Mutating a nanobody against a ribosome hibernation promoting factor

The target is the ribosome hibernation promoting factor of a candidate division Zixibacteria bacterium.

Target sequence: MKVNITARHFDLTDELRARVEDEVEKLKRYFDHIISANAVLAVEGYRHMAEISVKVSRSTLTGTGESDQMQVSIEQAMDKLTGQLKKYKGKLKDRQQKQVSREKTTIPDLTKDDDITLDY

Starting nanobody, with residues numbered sequentially along the chain: QVQLVESGGGLVQAGGSLRLSCAASGSISDISFMGWYRQAPGKQRELVAAITSSGMPMYADSVKGRFTISRDNAKNTVYLQMNSLKPGDTAVYYCNLVQPNGYGNDDYWGQGTQVTVSS

In silico complex, binder last:
């Protein structure tokens, strides 16, 4: 999995880079088909910001964190992103189950399945 | 290649307002962030405001509470609302876009738009 890191207004250390890469790699526990990840880390005074996004199919899922310590902000971003991945995985399974059930009981038709786009 | 076009600069009296726009076009990928930097004569280019693709803003201390950055992802456009302008805000304002290139990041800059705040 390719992980891009953009750091602004502070020096990105090798330790912090490795920490972000390791945290993002752990997301494979929840979803196999992560195409890429992008992390944006920035400092503004005492404000440490992290935005971590992963690309899955045609969707991008994003977690954010903000605190007075970059490690805490990254943890917050990863917690939110993990929650979004679990939600995405659940929605994908629900769409597949509903589609199969519909095909068994009715003639396929244009549906109102507008709240998520599935593409692989 | 990415092109950035700034607009909205000009001359304004102290206490006035301006709104800058920057539209990106060309080979746009997954933008990491967009933002505004400024440079006064004889000074280093400095951050004014930046915003991530998810809408997380950041500001220089000198503009907090007066400037607001926002973006329109559908148009690949970033805006800077500048209120309560001071003569010290006089500078050339440059749009910046950062996006991944597979090995690191590409950093793109506009040509700049002049903002002049008179007393």
């Amino acid at each position: 999995m390719k992980v891009n890191i953009t750091a602004r207004h502070f020096d990105l250390t090798d330790e912090l880079r490795a920490r972000v890469e390791d945290e993002v790699e752990k997301l494979k526990r929840y979803f196999d088909h992560i195409i890429s990840a992008n992390a944006v880390l920035a400092v503004e005074g005492y404000r440490h910001m992290a935005e971590i996004s992963v690309k899955v199919s045609r969707s991008t899922l994003t977690g954010t964190g903000e605190s007075d310590q970059m490690q805490v902000s990254i943890e917050q971003a990863m917690d939110k992103l993990t929650g979004q991945l679990k939600k995405y995985k659940g929605k994908l399974k629900d769409r597949q189950q509903k589609q199969v059930s519909r095909e068994k009981t009715t003639i396929p038709d244009l549906t109102k399945d507008d709240d998520i786009t599935l593409d692989y | 290649q990415v092109q950035l076009v700034e607009s909205g600069g000009g001359l304004v009296q102290a206490g006035g307002s301006l709104r800058l726009s920057c539209a990106a076009s060309g080979s746009i990928s997954d933008i990491s962030f967009m933002g505004w930097y400024r440079q006064a004569p004889g000074k280093q280019r400095e951050l004014v405001a930046a915003i991530t693709s998810s809408g997380m803003p950041m500001y220089a201390d000198s503009v907090k509470g007066r400037f607001t950055i926002s973006r329109d992802n559908a148009k690949n456009t970033v805006y800077l609302q500048m209120n309560s302008l001071k003569p010290g805000d006089t500078a050339v304002y440059y749009c910046n876009l950062v996006q991944p290139n597979g090995y690191g990041n590409d950093d793109y800059w506009g040509q700049g738009t002049q903002v002049t705040v008179s007393s």

All structures and binding changes here are computed predictions, not experimental observations.

With tyrosine in place of the binder's Thr52, predicted affinity decreases sharply relative to the starting design, our baseline. In CDR2, Thr52 hydrogen-bonds to and packs against the target's Glu51. The candidate has no reliable bound structure, perhaps because the ring cannot fit where threonine sits.

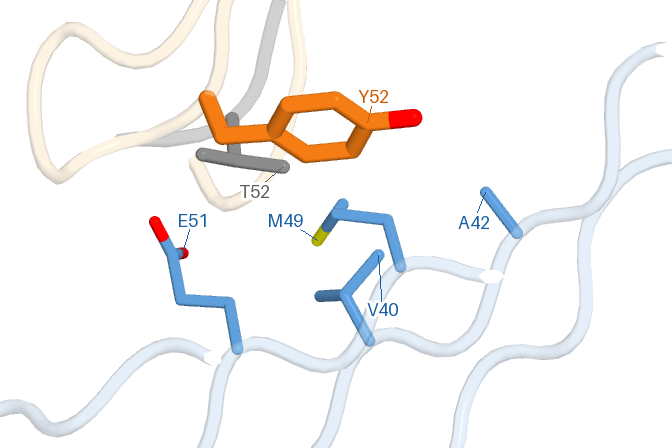
Tyrosine (orange) in place of Thr52 (gray), with target Val40, Met49 and Glu51 (blue). Throughout, dashed lines are the polar contacts of just the one model drawn; only those that persist from model to model count as bonds in the text.

The model suggests that arginine in place of Ser32, with aspartate in place of Val98, leaves affinity far lower than before. Ser32, in CDR1, hydrogen-bonds to target Thr6 and Asn38, while Val98, in CDR3, packs against target Arg8. No convincing complex emerges, and either new charge could be responsible.

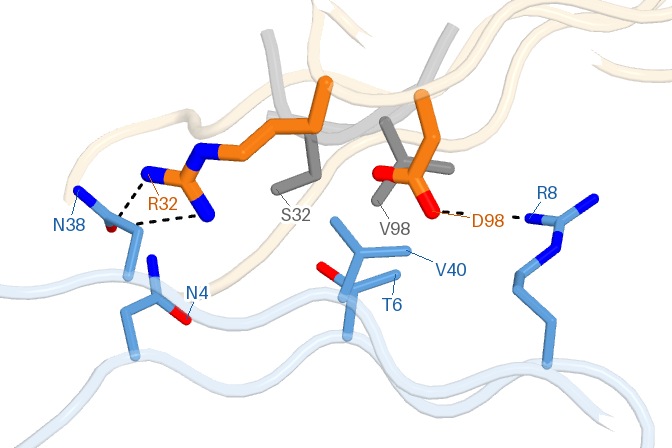
Arginine at 32 and aspartate at 98, with target Thr6, Arg8 and Asn38.

For threonine in place of Ser54, predicted binding is lower. Serine holds target Glu51 through both backbone and side chain. Threonine keeps the side-chain bond and touches target Thr64, but the backbone bond disappears, as does Thr52's packing on Glu51. The extra methyl group may disturb the loop's fit.

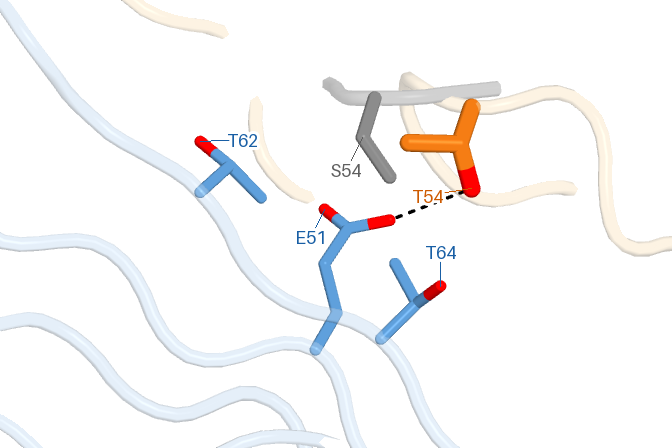
Threonine at 54, with target Glu51, Thr62 and Thr64.

Per the model, binding moves steeply downward with isoleucine in place of Ser32 and asparagine in place of Asp107. The candidate cannot be placed with confidence. Isoleucine lacks serine's hydroxyl, and neutral asparagine cannot reproduce the salt bridge from CDR3's Asp107 to target Arg8; either loss might matter.

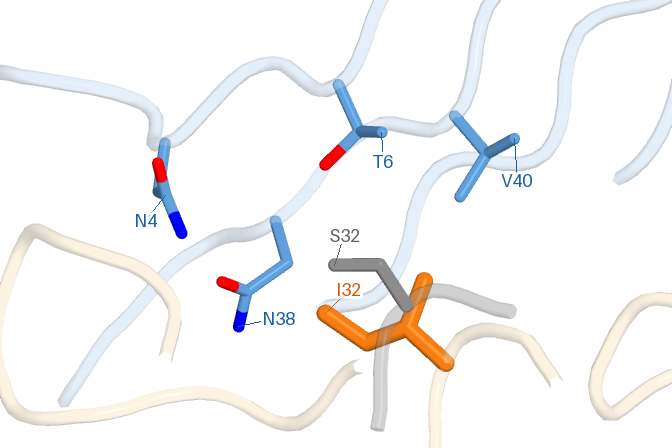
Isoleucine at 32, with target Thr6, Asn38 and Val40.

As a result of isoleucine in place of Phe33 and glycine in place of Ser54, predicted affinity is lost. Phe33 lies against target Thr6 and Arg8, whereas isoleucine meets Arg8 and Val40. Glycine keeps only the backbone bond to Glu51. The binder's Ile31 gains packing, but its Ser32 lets go of Thr6 and Asn38.

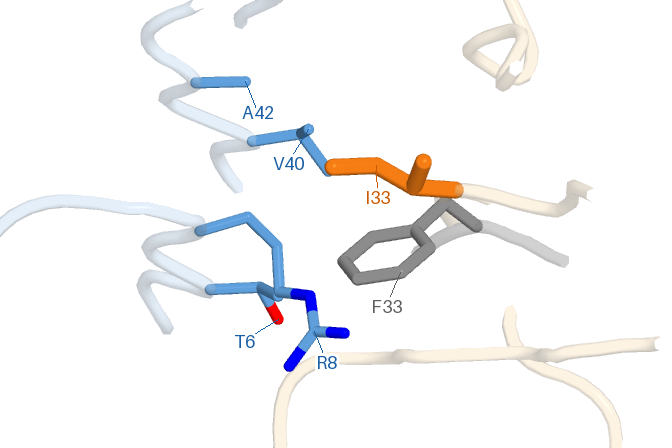
Isoleucine at 33, with target Thr6, Arg8 and Val40.

With glutamine in place of Asn105 and serine in place of Asp107, the candidate is expected to rank below the baseline as a binder. Asn105 hydrogen-bonds to target Asn4, Thr6 and the Ile5 backbone; the longer glutamine reaches the Ala7 backbone instead. Serine gives up the Arg8 salt bridge, and Ser32 again loses its contacts. CDR3 apparently holds this strand less well.

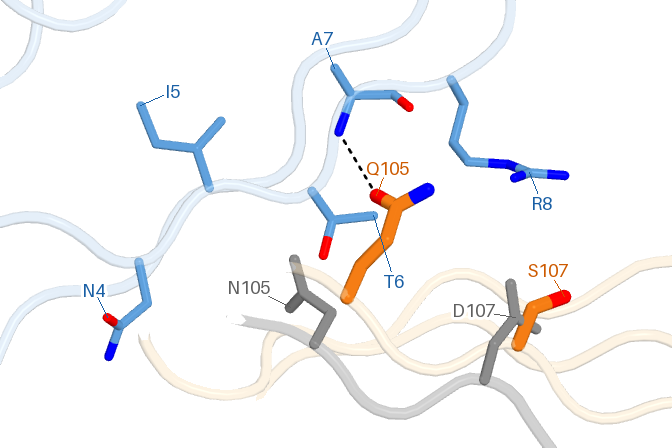
Glutamine at 105 and serine at 107, with target Asn4 through Arg8.

Modelled affinity decreases with aspartate in place of Phe33. Aspartate forms a salt bridge with target Arg8 and touches Val40, yet the ring's packing on Thr6 goes, along with Ser32's hydrogen bonds. A new charge pair seems a poor exchange for a broad nonpolar surface here.

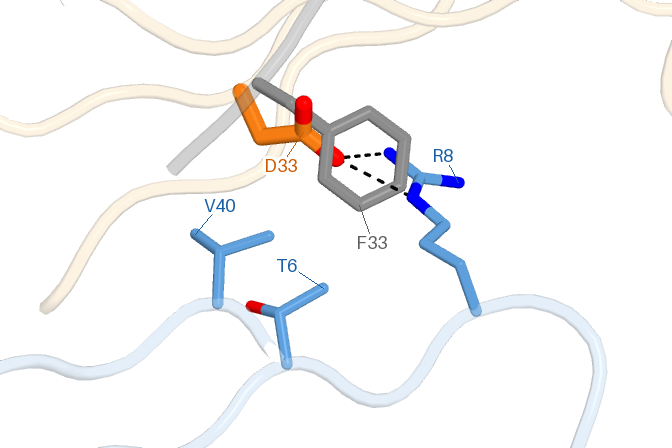
Aspartate at 33, with target Thr6, Arg8 and Val40.

The model suggests that arginine in place of Thr52 leaves affinity much lower. Arginine could in principle pair with target Glu51, threonine's partner, but no dependable binding arrangement is found. As with tyrosine, size is a plausible obstacle.

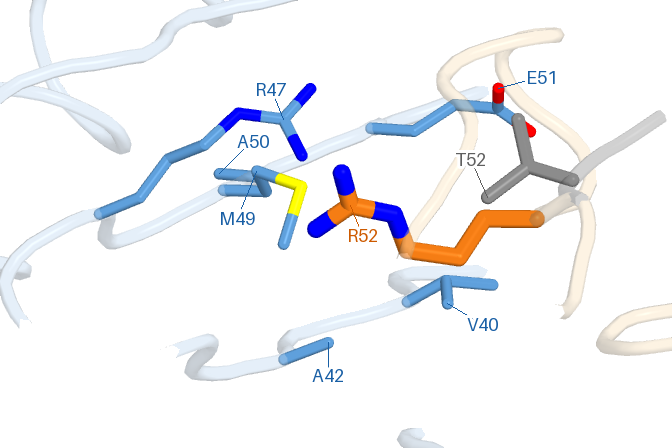
Arginine at 52, overlaid on the baseline's pose, with target Val40, Met49 and Glu51.

For threonine in place of Ser32, predicted binding is higher. Threonine retains the hydrogen bond to target Thr6, though not the one to Asn38. Elsewhere, framework Tyr37 gains a bond to target Arg8 and packing on His9, and Thr52 meets Val40, while some other contacts fade. The benefit may therefore come from a resettled interface. This candidate becomes the baseline.

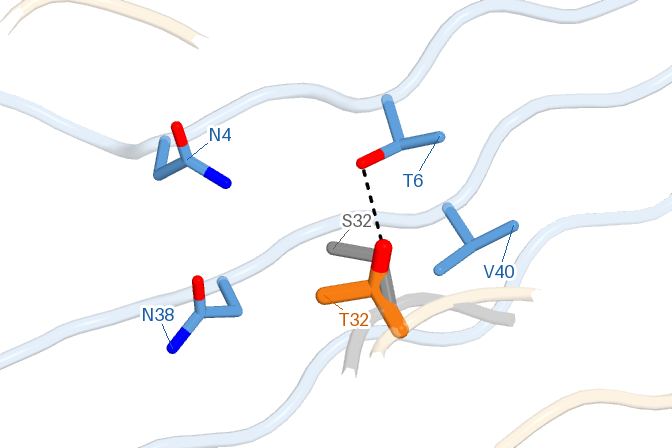
Threonine at 32, with target Thr6, Asn38 and Val40.

Per the model, aspartate in place of Phe33 with tryptophan in place of Ser54 sends binding far downward. Phenylalanine had packed on target Arg8 and serine had bonded to Glu51; now no trustworthy complex forms. Aspartate was unfavorable on an earlier baseline, and the bulky tryptophan may compound the problem.

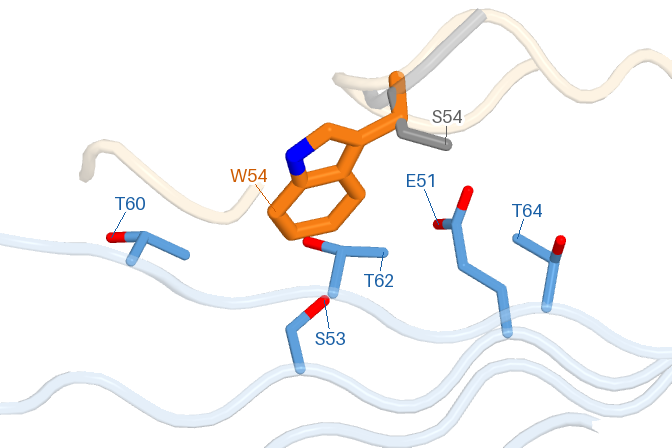
Tryptophan at 54, with target Glu51, Ser53 and Thr62.

With proline in place of the binder's Ser53 and leucine in place of Met58, predicted affinity is gained. Like serine, proline only grazes the target. Leucine keeps methionine's packing on target Ala42 and Glu44 but leaves Met49, which Phe33 now reaches, along with Val40. Thr32 loses its bond to Thr6. Proline may stiffen CDR2, or leucine may make room for the ring. Both carry forward.

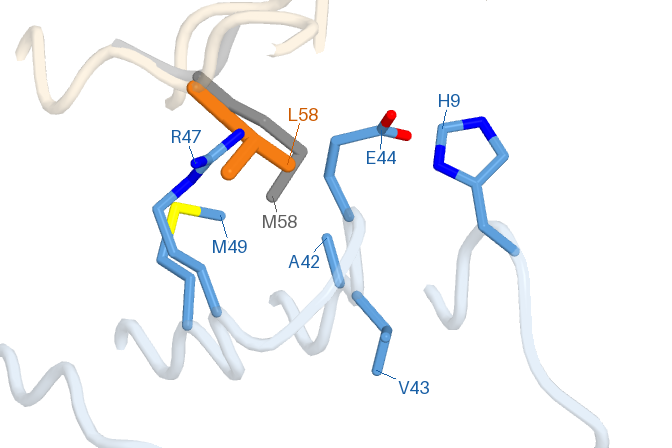
Leucine at 58, with target Ala42, Glu44 and Met49.

With glutamine in place of Ile31 and threonine in place of Tyr59, the candidate is predicted to rank above the baseline as a binder. Glutamine preserves the packing on target Asn38, and its amide adds a hydrogen bond to the target's Ser53. Position 59 bonds to target Arg47 through its backbone with either side chain. The new bond is an appealing explanation, though neither mutation is tested alone. Both join the baseline.

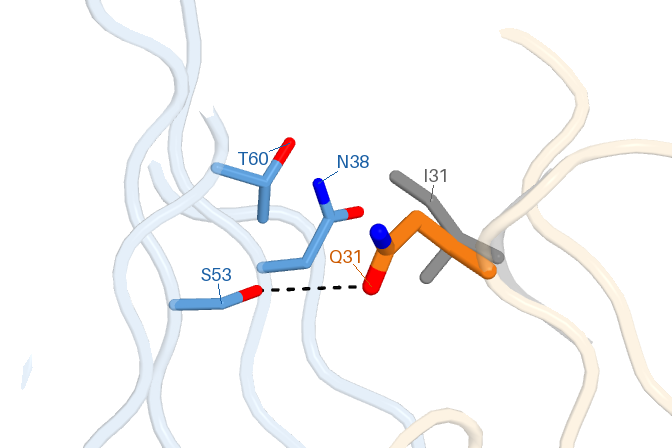
Glutamine at 31, with target Asn38, Ser53 and Thr60.

Computed affinity decreases with tryptophan in place of Met56. Methionine rests on target Met49, Thr64 and Glu66, and tryptophan extends this to Glu51 and Gly65. However, Gln31 loses its hydrogen bond, and Phe33 and Thr52 come off Met49. The larger ring seems to win contacts at the expense of the rest of the interface.

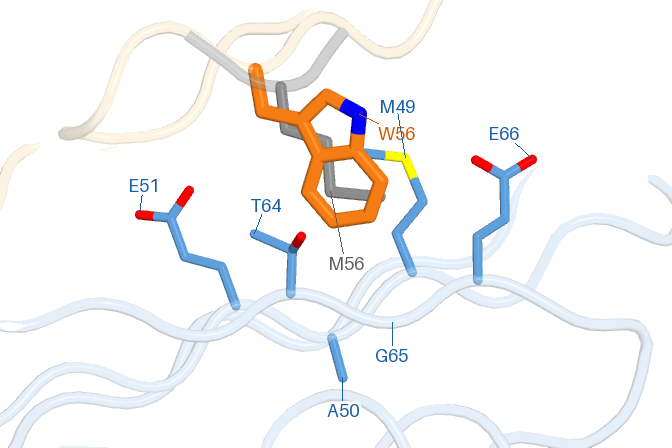
Tryptophan at 56, with target Met49, Glu51 and Thr64 through Glu66.

The model suggests that serine in place of Asp30, with isoleucine in place of Leu58, leaves affinity far lower. Neither residue at 30 makes lasting contact in this setting. Isoleucine trades leucine's packing on target Ala42, Glu44 and Arg47 for Met49, from which Phe33 and Thr52 withdraw. Branching nearer the backbone may be at fault, although the lost charge could also contribute.

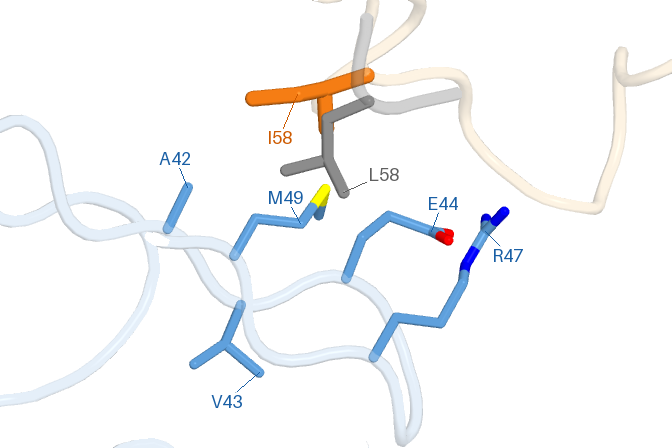
Isoleucine at 58, with target Ala42, Glu44, Arg47 and Met49.

For isoleucine in place of Gln31 and methionine in place of Leu58, both returns to starting residues, predicted binding is lower. Isoleucine still packs on target Asn38 but cannot hydrogen-bond to the target's Ser53. Methionine adds Val43 and Met49 to leucine's partners, so broader packing does not rescue this pair.

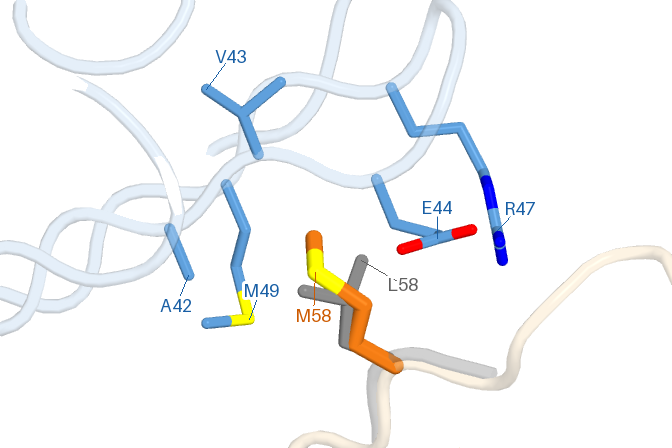
Methionine at 58, with target Ala42 through Glu44, Arg47 and Met49.

Per the model, binding moves sharply downward with tryptophan in place of Met56 and serine in place of Asp107. Tryptophan adds target Gly65 to methionine's contacts, while Gln31's bond and Phe33's packing on Met49 again vanish. Serine abandons target Arg8. The drop exceeds that for tryptophan alone, which points to the value of the salt bridge.

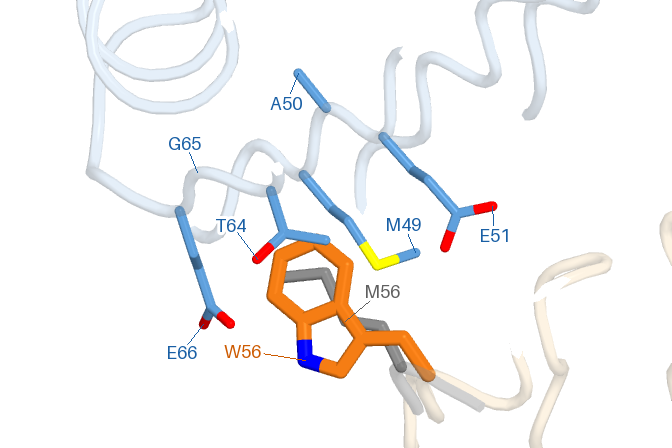
Tryptophan at 56, with target Met49 and Thr64 through Glu66.

As a result of isoleucine in place of Thr52 and phenylalanine in place of Leu58, much predicted affinity is lost. Isoleucine lacks the hydroxyl that bonds to target Glu51, and phenylalanine brings a rigid ring to leucine's site on Ala42, Glu44 and Arg47. Without a credible bound structure, the cause remains open.

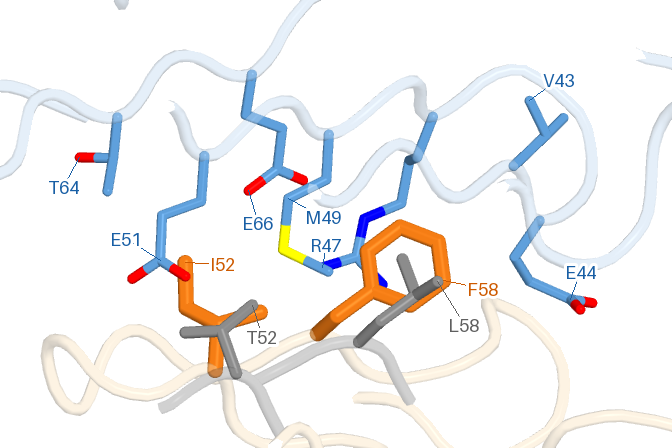
Isoleucine at 52 and phenylalanine at 58, with target Glu44, Arg47, Met49 and Glu51.

The best design thus carries Gln31, Thr32, Pro53, Leu58 and Thr59. It has a confidently modelled interface and is predicted to bind far better than the start.

Final sequence: QVQLVESGGGLVQAGGSLRLSCAASGSISDQTFMGWYRQAPGKQRELVAAITPSGMPLTADSVKGRFTISRDNAKNTVYLQMNSLKPGDTAVYYCNLVQPNGYGNDDYWGQGTQVTVSS

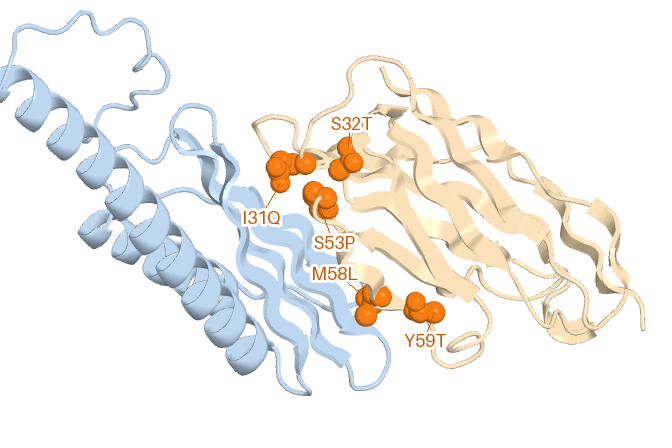
The final complex, with the target pale blue, the binder pale orange and mutated side chains as orange spheres.

The predictions favor small hydroxyl side chains at binder positions 52 and 54, specifically threonine and serine, facing the target's Glu51. Across the nonpolar patch of target Val40, Ala42 and Met49, they favor phenylalanine at 33, flanked by methionine at 56 and leucine at 58. In CDR1, threonine suits position 32, and glutamine at 31 offers an amide to the target's Ser53.

Along the target's Asn4 to His9, the preferred design keeps Asn105 for hydrogen bonding, Val98 for packing, Tyr37 against Arg8 and His9, and a negative charge at 107 to pair with Arg8. Support for Asn105, Val98, Gln31, Pro53, Leu58 and Thr59 comes from paired mutations, and Tyr37 is never varied.

The predictions argue against large side chains at 52, tryptophan at 56, aspartate at 33 and loss of the charge at 107. They also warn against judging a residue by its own new contacts, since these can come with losses elsewhere in the interface.